Side-chain changes at the interface of a minibinder and a TetR family regulator

The target was a TetR family transcriptional regulator C-terminal domain-containing protein from Streptomyces.

Target sequence: MNPDELLAEVLAERDAEEWQQGLEAVASLDQLAPYLSELIRHHQRAPELMRLWIELAAAASRPDHPAHAYFVEHYERGRAQFAEGLDNEAARSRLREGVSPESAAALFHAVLNGLQLQWVLDQDLDIIGPVTDFVRLLFDHDRAAE

Starting binder sequence: SDEDDEELRRAFEFLVIVLYEYFDEDDPETREAIRKAVRIIREGMKNKDVPESERSFVDWAYDYYFGDE

In silico complex, binder last:
């Protein structure tokens, strides 16, 4: 089997399992910030991978790039995951007034990718704090009694 | 050949994608699939004029999966 075929099979199997984990994190809003923080820490263990990922995503914006379809589907899956996780009254009622689930999903991906770009340029930056703050801003979490 | 070069480029790009998400995955079948791919890609790159950053990345991946052998 060609190496790209082996790796595509890994992606198909692992992404299906990760879908469920992310879905649960979104549906349980108290666990969303810890979940995203763990994802960030995971990526921070391999800075060269984060740099290459960012470069590849940017290059894949061209429709004729071999990875174009993968990245289109990657972001579509991420948005769908948020929409499905927020498809319940308890979660949706905590979403900041005036923000749709679709907008929230897109904003999370934008914030994560933008913070990762800043971090690969300056690895002394704290990007866990800003992600945590964004979750708080988006879901108006502080309205509930702690 | 041109087709072999395209396959190697595609394989390298998929390796970046897979490792970005799953480089520390513990599932033995997943780890073995990645190990096979890394070995093939590293071997394919030996006789190619590839950017040093890409060669260094693949060498890092090789060391990560085979470094204690």
């Amino acid at each position: 089997m060609n190496p790209d075929e082996l790796l595509a099979e890994v992606l198909a199997e692992r992404d299906a399992e990760e879908w469920q984990q992310g879905l649960e994190a979104v549906a349980s809003l108290d666990q969303l910030a810890p979940y995203l923080s763990e994802l960030i820490r995971h990526h921070q263990r391999a800075p060269e991978l984060m740099r290459l990922w960012i470069e590849l995503a940017a290059a894949a914006s061209r429709p004729d790039h071999p990875a174009h379809a993968y990245f289109v589907e990657h972001y579509e899956r991420g948005r769908a995951q948020f929409a499905e996780g927020l498809d319940n009254e308890a979660a949706r009622s905590r979403l900041r007034e005036g923000v749709s689930p679709e907008s929230a999903a897109a904003l999370f991906h934008a914030v994560l990718n933008g913070l990762q770009l800043q971090w690969v340029l300056d690895q002394d930056l704290d990007i866990i704090g800003p992600v945590t703050d964004f979750v708080r801003l988006l879901f108006d979490h502080d309205r509930a009694a702690e | 050949s041109d087709e072999d070069d395209e396959e190697l480029r595609r394989a390298f790009e998929f390796l970046v994608i897979v490792l970005y998400e799953y480089f520390d995955e513990d599932d033995p079948e997943t780890r073995e699939a990645i190990r096979k791919a890394v070995r093939i890609i590293r071997e394919g790159m030996k006789n190619k004029d590839v950017p040093e950053s890409e060669r260094s990345f693949v060498d890092w991946a090789y060391d990560y999966y085979f470094g204690d052998e």

All structures and effects described here are computational predictions, and none was tested experimentally.

The binder change A33L was predicted to be highly unfavorable for binding relative to the starting design, which served as the baseline. A33, in the second helix, had only grazed target L6 and V10. The leucine mutant could not be placed reliably on the target, so its contacts offered no explanation.

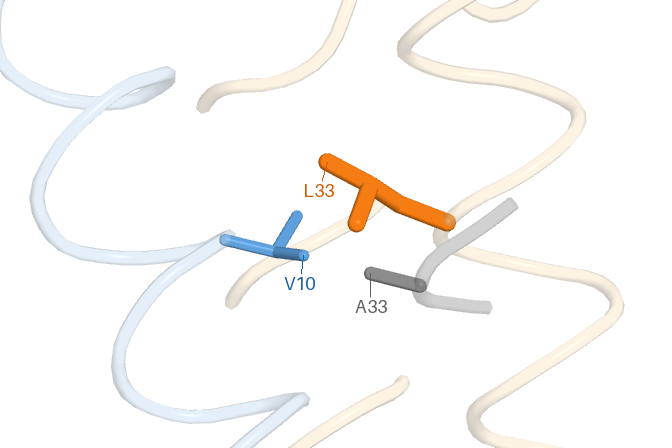
A33L overlaid on the baseline pose near target V10, with the old side chain gray, the new one orange and target residues blue. Dashes in these pictures mark polar contacts in a single prediction; only those that persist from model to model count as bonds in the text.

The I17L/Y20Q mutant was predicted to be a much weaker binder than the baseline. In the first helix, I17 had packed against target L11, L56, Y70 and F71, while Y20 lay against H43, M50 and W53 and hydrogen-bonded to H43 and Q116. No reliable pose emerged. Altered branching at position 17 or loss of the ring at position 20 could have spoiled the fit.

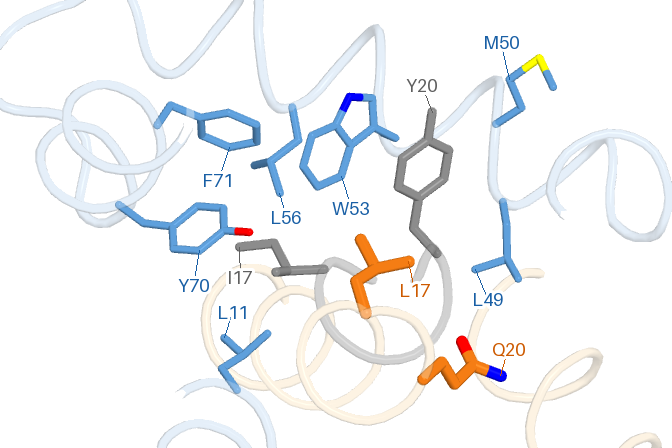
I17L and Y20Q overlaid on the baseline pose among target L11, M50, W53, L56, Y70 and F71.

With K36E, the modelled hold on the target was firmer. In the second helix, the lysine had scarcely reached target L6, whereas the glutamate packed against it. The gain may have come from that closer fit, or from removing a positive charge near the target's acidic first helix, though that alone would be expected to cost attraction; packing was thus the likelier reason. This mutant became the baseline.

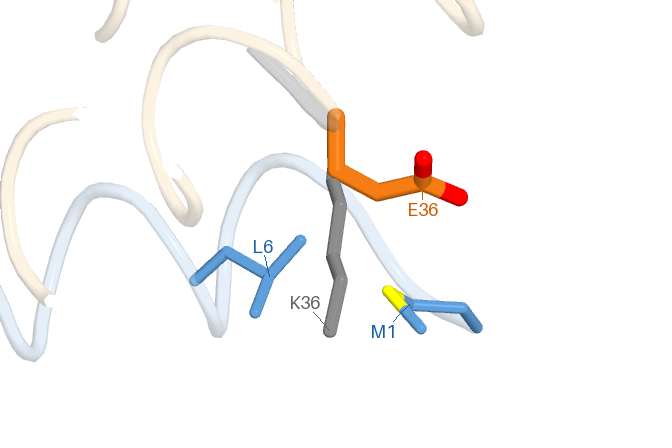
K36E beside target M1 and L6.

Given A11F and F23D, predicted binding dropped. In the first helix, A11 had contacted target P3 and D4, but F11 kept only P3. In the following loop, F23 had packed against target H42, R45, A46 and L49; aspartate retained only H42 and sat near the like charge of target E18. Lost packing and repulsion were plausible causes, although A11F may have contributed.

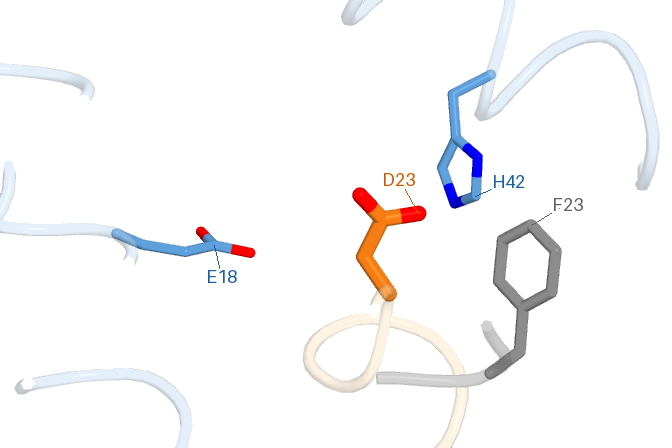
F23D near target E18 and H42, with the earlier binder overlaid on the mutant pose.

The pair A11K/F23I was computed to be strongly unfavorable for binding. K11 likewise touched target P3 without D4, and I23 made only glancing contact with target H42 and L49. A hydrophobic side chain at position 23 evidently did not ensure the coverage given by a flat ring, but the effects of the two changes could not be separated.

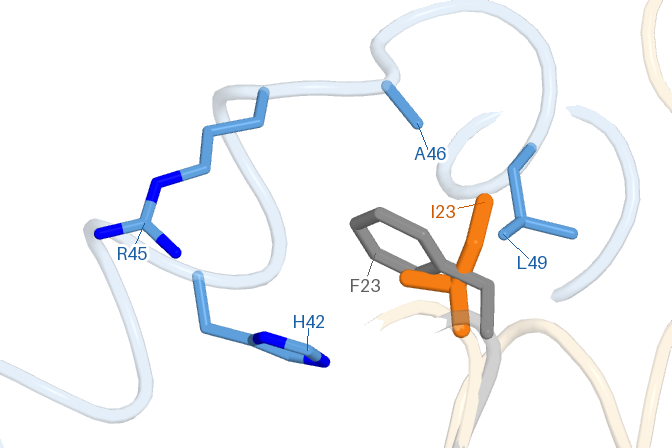
F23I beside target H42, R45, A46 and L49.

The F14K/F23M mutant was expected to bind far more weakly than the baseline, and it had no dependable pose. F14, in the first helix, had rested on target D4 and L7. Placing a charge beside that leucine while also removing the ring at position 23 may have undermined two separate parts of the interface.

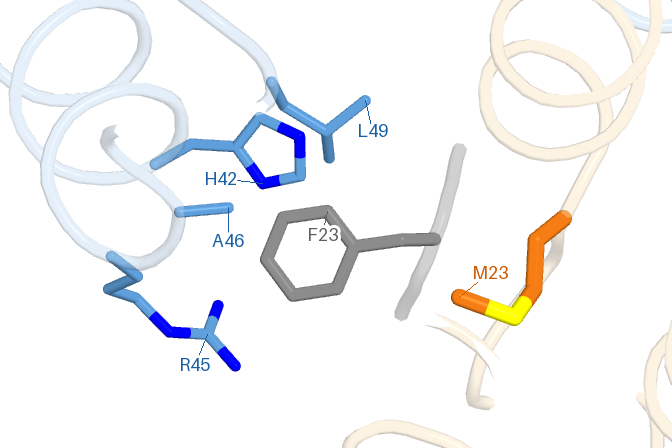
F23M overlaid on the baseline pose beside target H42, R45, A46 and L49.

Judged against the baseline, the predicted hold of F14H/Y20S was looser. H14 still packed on target L7, reached A8 and hydrogen-bonded to D4. S20 kept the backbone hydrogen bond to target H43 and contact with W53, but lost the tyrosine's side-chain bonds to H43 and Q116 and its packing on H43, L49 and M50. Serine was probably too small for this site, although the histidine may have shared the cost.

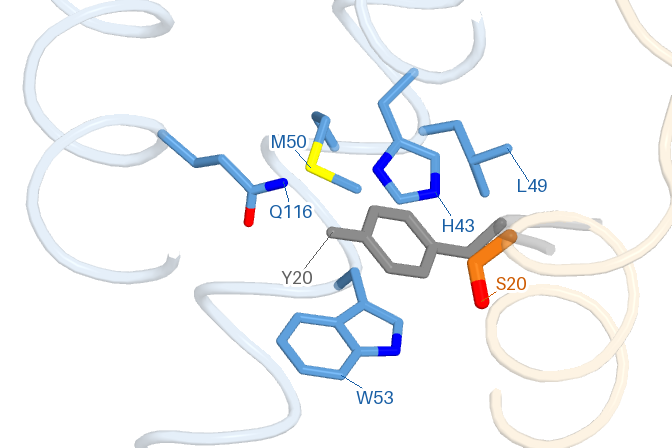
Y20S among target H43, L49, M50, W53 and Q116.

Modelled binding rose with E13I and L19M, both in the first helix. Binder E13 had packed only against target L56, whereas isoleucine also reached H65 and P66 in a target loop. M19 contacted target L49, as leucine had. Replacing a charge with broader nonpolar packing at position 13 was the more apparent explanation, but neither change was tried alone. Both were carried into the new baseline.

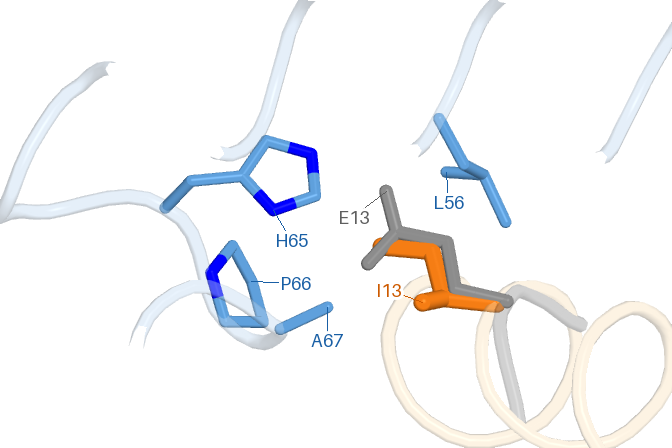
E13I beside target L56, H65, P66 and A67.

A33K was predicted to be about neutral for binding and was not retained. Unlike alanine, lysine packed against target L6 and V10 and formed salt bridges with target E9 and E13. Binder Y20 meanwhile lost hydrogen bonds to target H42 and H43, which may have offset these gains. Since a long side chain could fit here, size alone seemed an insufficient explanation for the earlier leucine result.

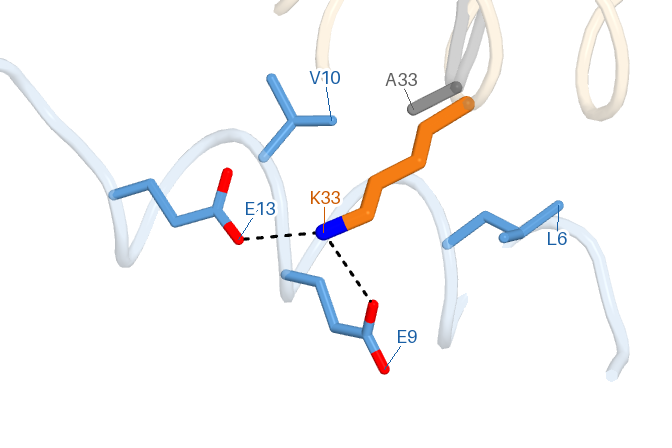
A33K beside target L6, E9, V10 and E13.

The L15Y mutant was a much weaker predicted binder than the baseline. L15, in the first helix, had packed on target L7, but the tyrosine contacted L6 instead. Binder V16 also lost target W53, and I17 lost L11 and F71. The larger, more polar ring appeared to disturb the seating of the neighboring hydrophobic residues.

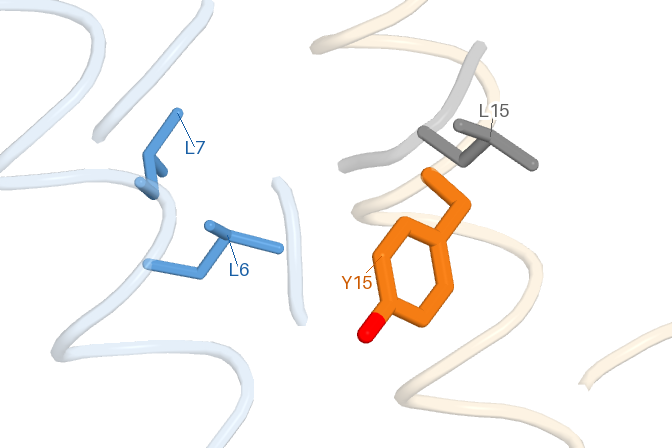
L15Y beside target L6 and L7.

For Y20L/D24S, the computed hold was far looser. Leucine preserved packing on target H43, M50 and W53 but lacked the tyrosine's hydrogen bonds to H43 and Q116. In the loop, D24 had formed a hydrogen bond with target H42 and a salt bridge with R45, both of which serine barely reached. The result suggested that nonpolar packing could not replace these polar contacts, without showing which mattered more.

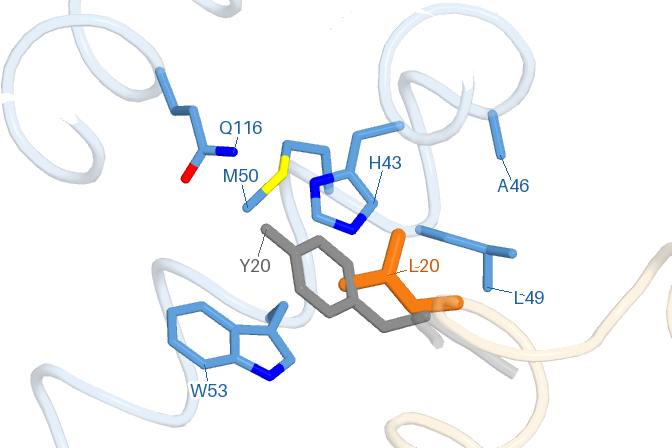
Y20L among target H43, A46, L49, M50, W53 and Q116.

With R9L and F57L, predicted binding stayed roughly level, and the baseline was kept. Position 9, in the first helix, made no consistent target contact as either residue. In the third helix, L57 packed on target L49 and L52 just as phenylalanine had, suggesting that this patch did not require an aromatic partner.

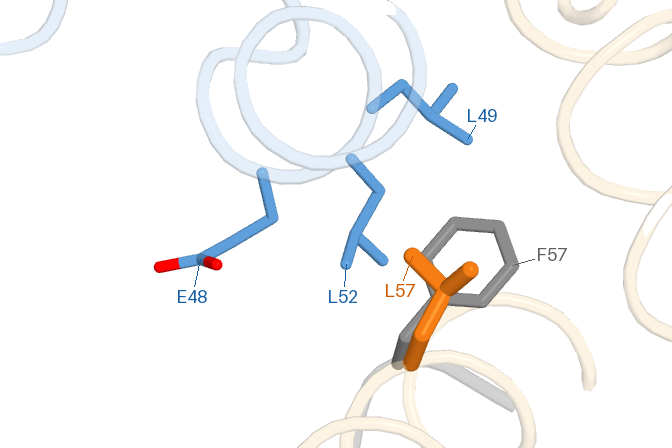
F57L beside target E48, L49 and L52.

Together, F14V and D27A were modelled as unfavorable for binding. In this baseline F14 spanned target L7, L11 and Y70, of which valine reached only L7. Loop position 27 merely brushed target R14 before and after the change. The shorter reach at position 14 was the likelier cause, though removing an acid near an arginine may also have counted.

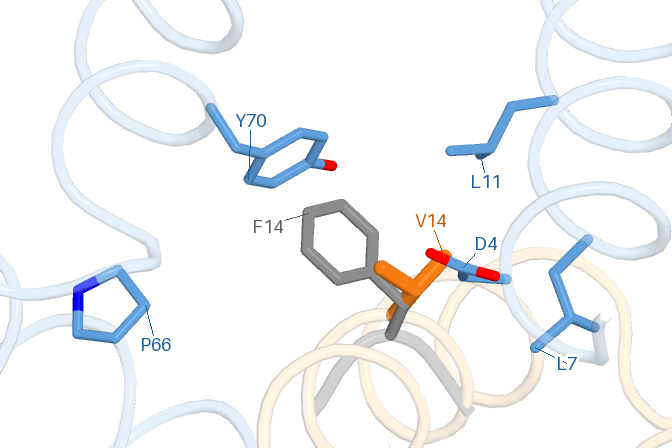
F14V among target D4, L7, L11, P66 and Y70.

The V16T/F57Y mutant was predicted to bind more weakly than the baseline. V16, in the first helix, had packed against target L52, W53 and L56, and threonine lost W53. Y57 retained contact with target L49 and L52. Each change introduced a hydroxyl group against a hydrophobic surface, where shedding its water was probably poorly compensated.

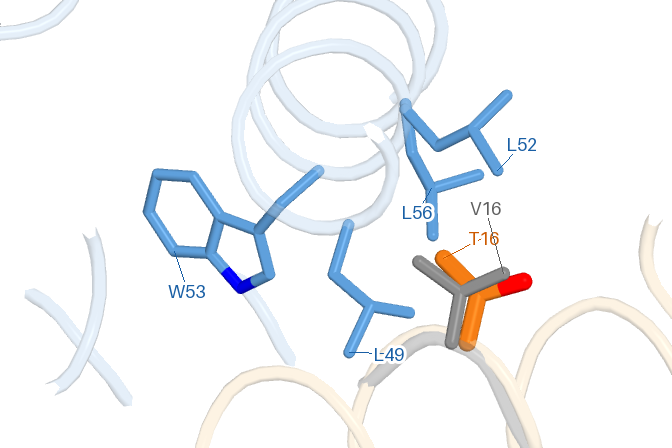
V16T beside target L49, L52, W53 and L56.

The expected hold of E21Y/D24Y was looser than that of the baseline. Near the end of the first helix, E21 had lain close to the like charge of target E18 and made a backbone hydrogen bond to H42. Y21 instead packed on target W53 and H74 and hydrogen-bonded to the latter. Y24 packed on target H42 but gave up the aspartate's hydrogen bond and its salt bridge to R45, losses that may have outweighed the new contacts.

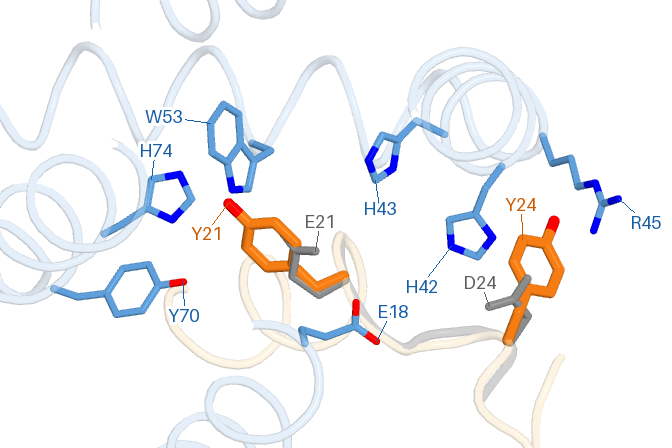
E21Y and D24Y among target E18, H42, R45, W53 and H74.

Computed binding was essentially unchanged by F12Y, which was not carried forward. Both rings, on the first helix, only skimmed target L52, so the added hydroxyl presumably lay too far toward the edge of the interface to matter.

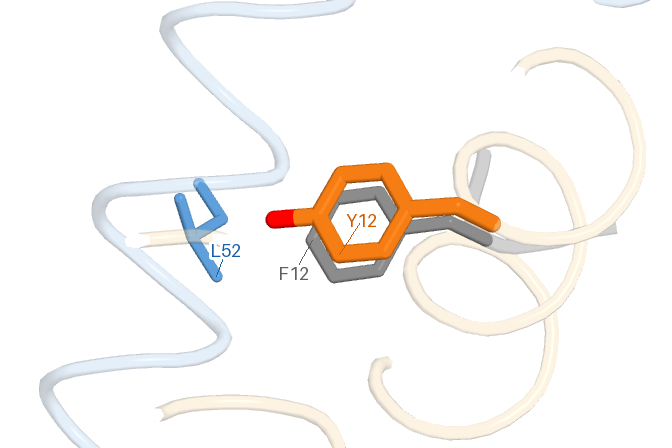
F12Y near target L52.

The combination I13V/L15Y was predicted to be highly unfavorable for binding. V13 kept target L56 and H65 and exchanged P66 for A67. Y15 remained on target L7 this time, yet binder I17 again lost F71 and V18 lost V10. As L15Y alone had carried a large predicted penalty, the tyrosine was probably the main cause.

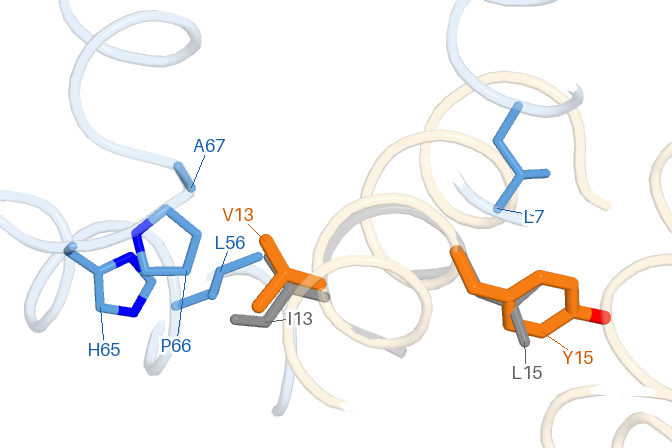
I13V and L15Y near target L7, L56, H65, P66 and A67.

The best design overall carried E13I, L19M and K36E. It had a confidently modelled interface and was predicted to bind far better than the starting design.

Final binder sequence: SDEDDEELRRAFIFLVIVMYEYFDEDDPETREAIREAVRIIREGMKNKDVPESERSFVDWAYDYYFGDE

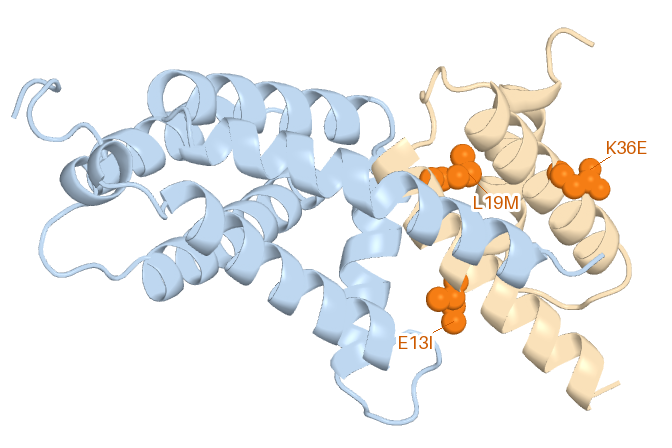
The final complex, with the target pale blue, the binder pale orange and side chains that differ from the start shown as orange spheres.

Overall, the predictions favored a closely fitted hydrophobic first helix. Binder F14, L15, I17 and V18 together covered target L7, V10, L11, Y70 and F71, while V16 met L52, W53 and L56, and I13 extended the contact to H65 and P66. Target L49 was met by binder M19, F57 and W60, with leucine apparently sufficient at position 57. Glutamate was preferred to lysine at position 36, against target L6.

Around target H42 to M50, the predictions favored aromatic and polar groups together: tyrosine at binder position 20 for packing and hydrogen bonds to H43 and Q116, phenylalanine at 23 for broad coverage, and aspartate at 24 for H42 and R45. They argued against tyrosine at 15 and leucine at 33. They also disfavored smaller or more polar residues at 14 and a hydroxyl at 16, although these preferences, like those at 20, 23 and 24, were inferred from paired changes.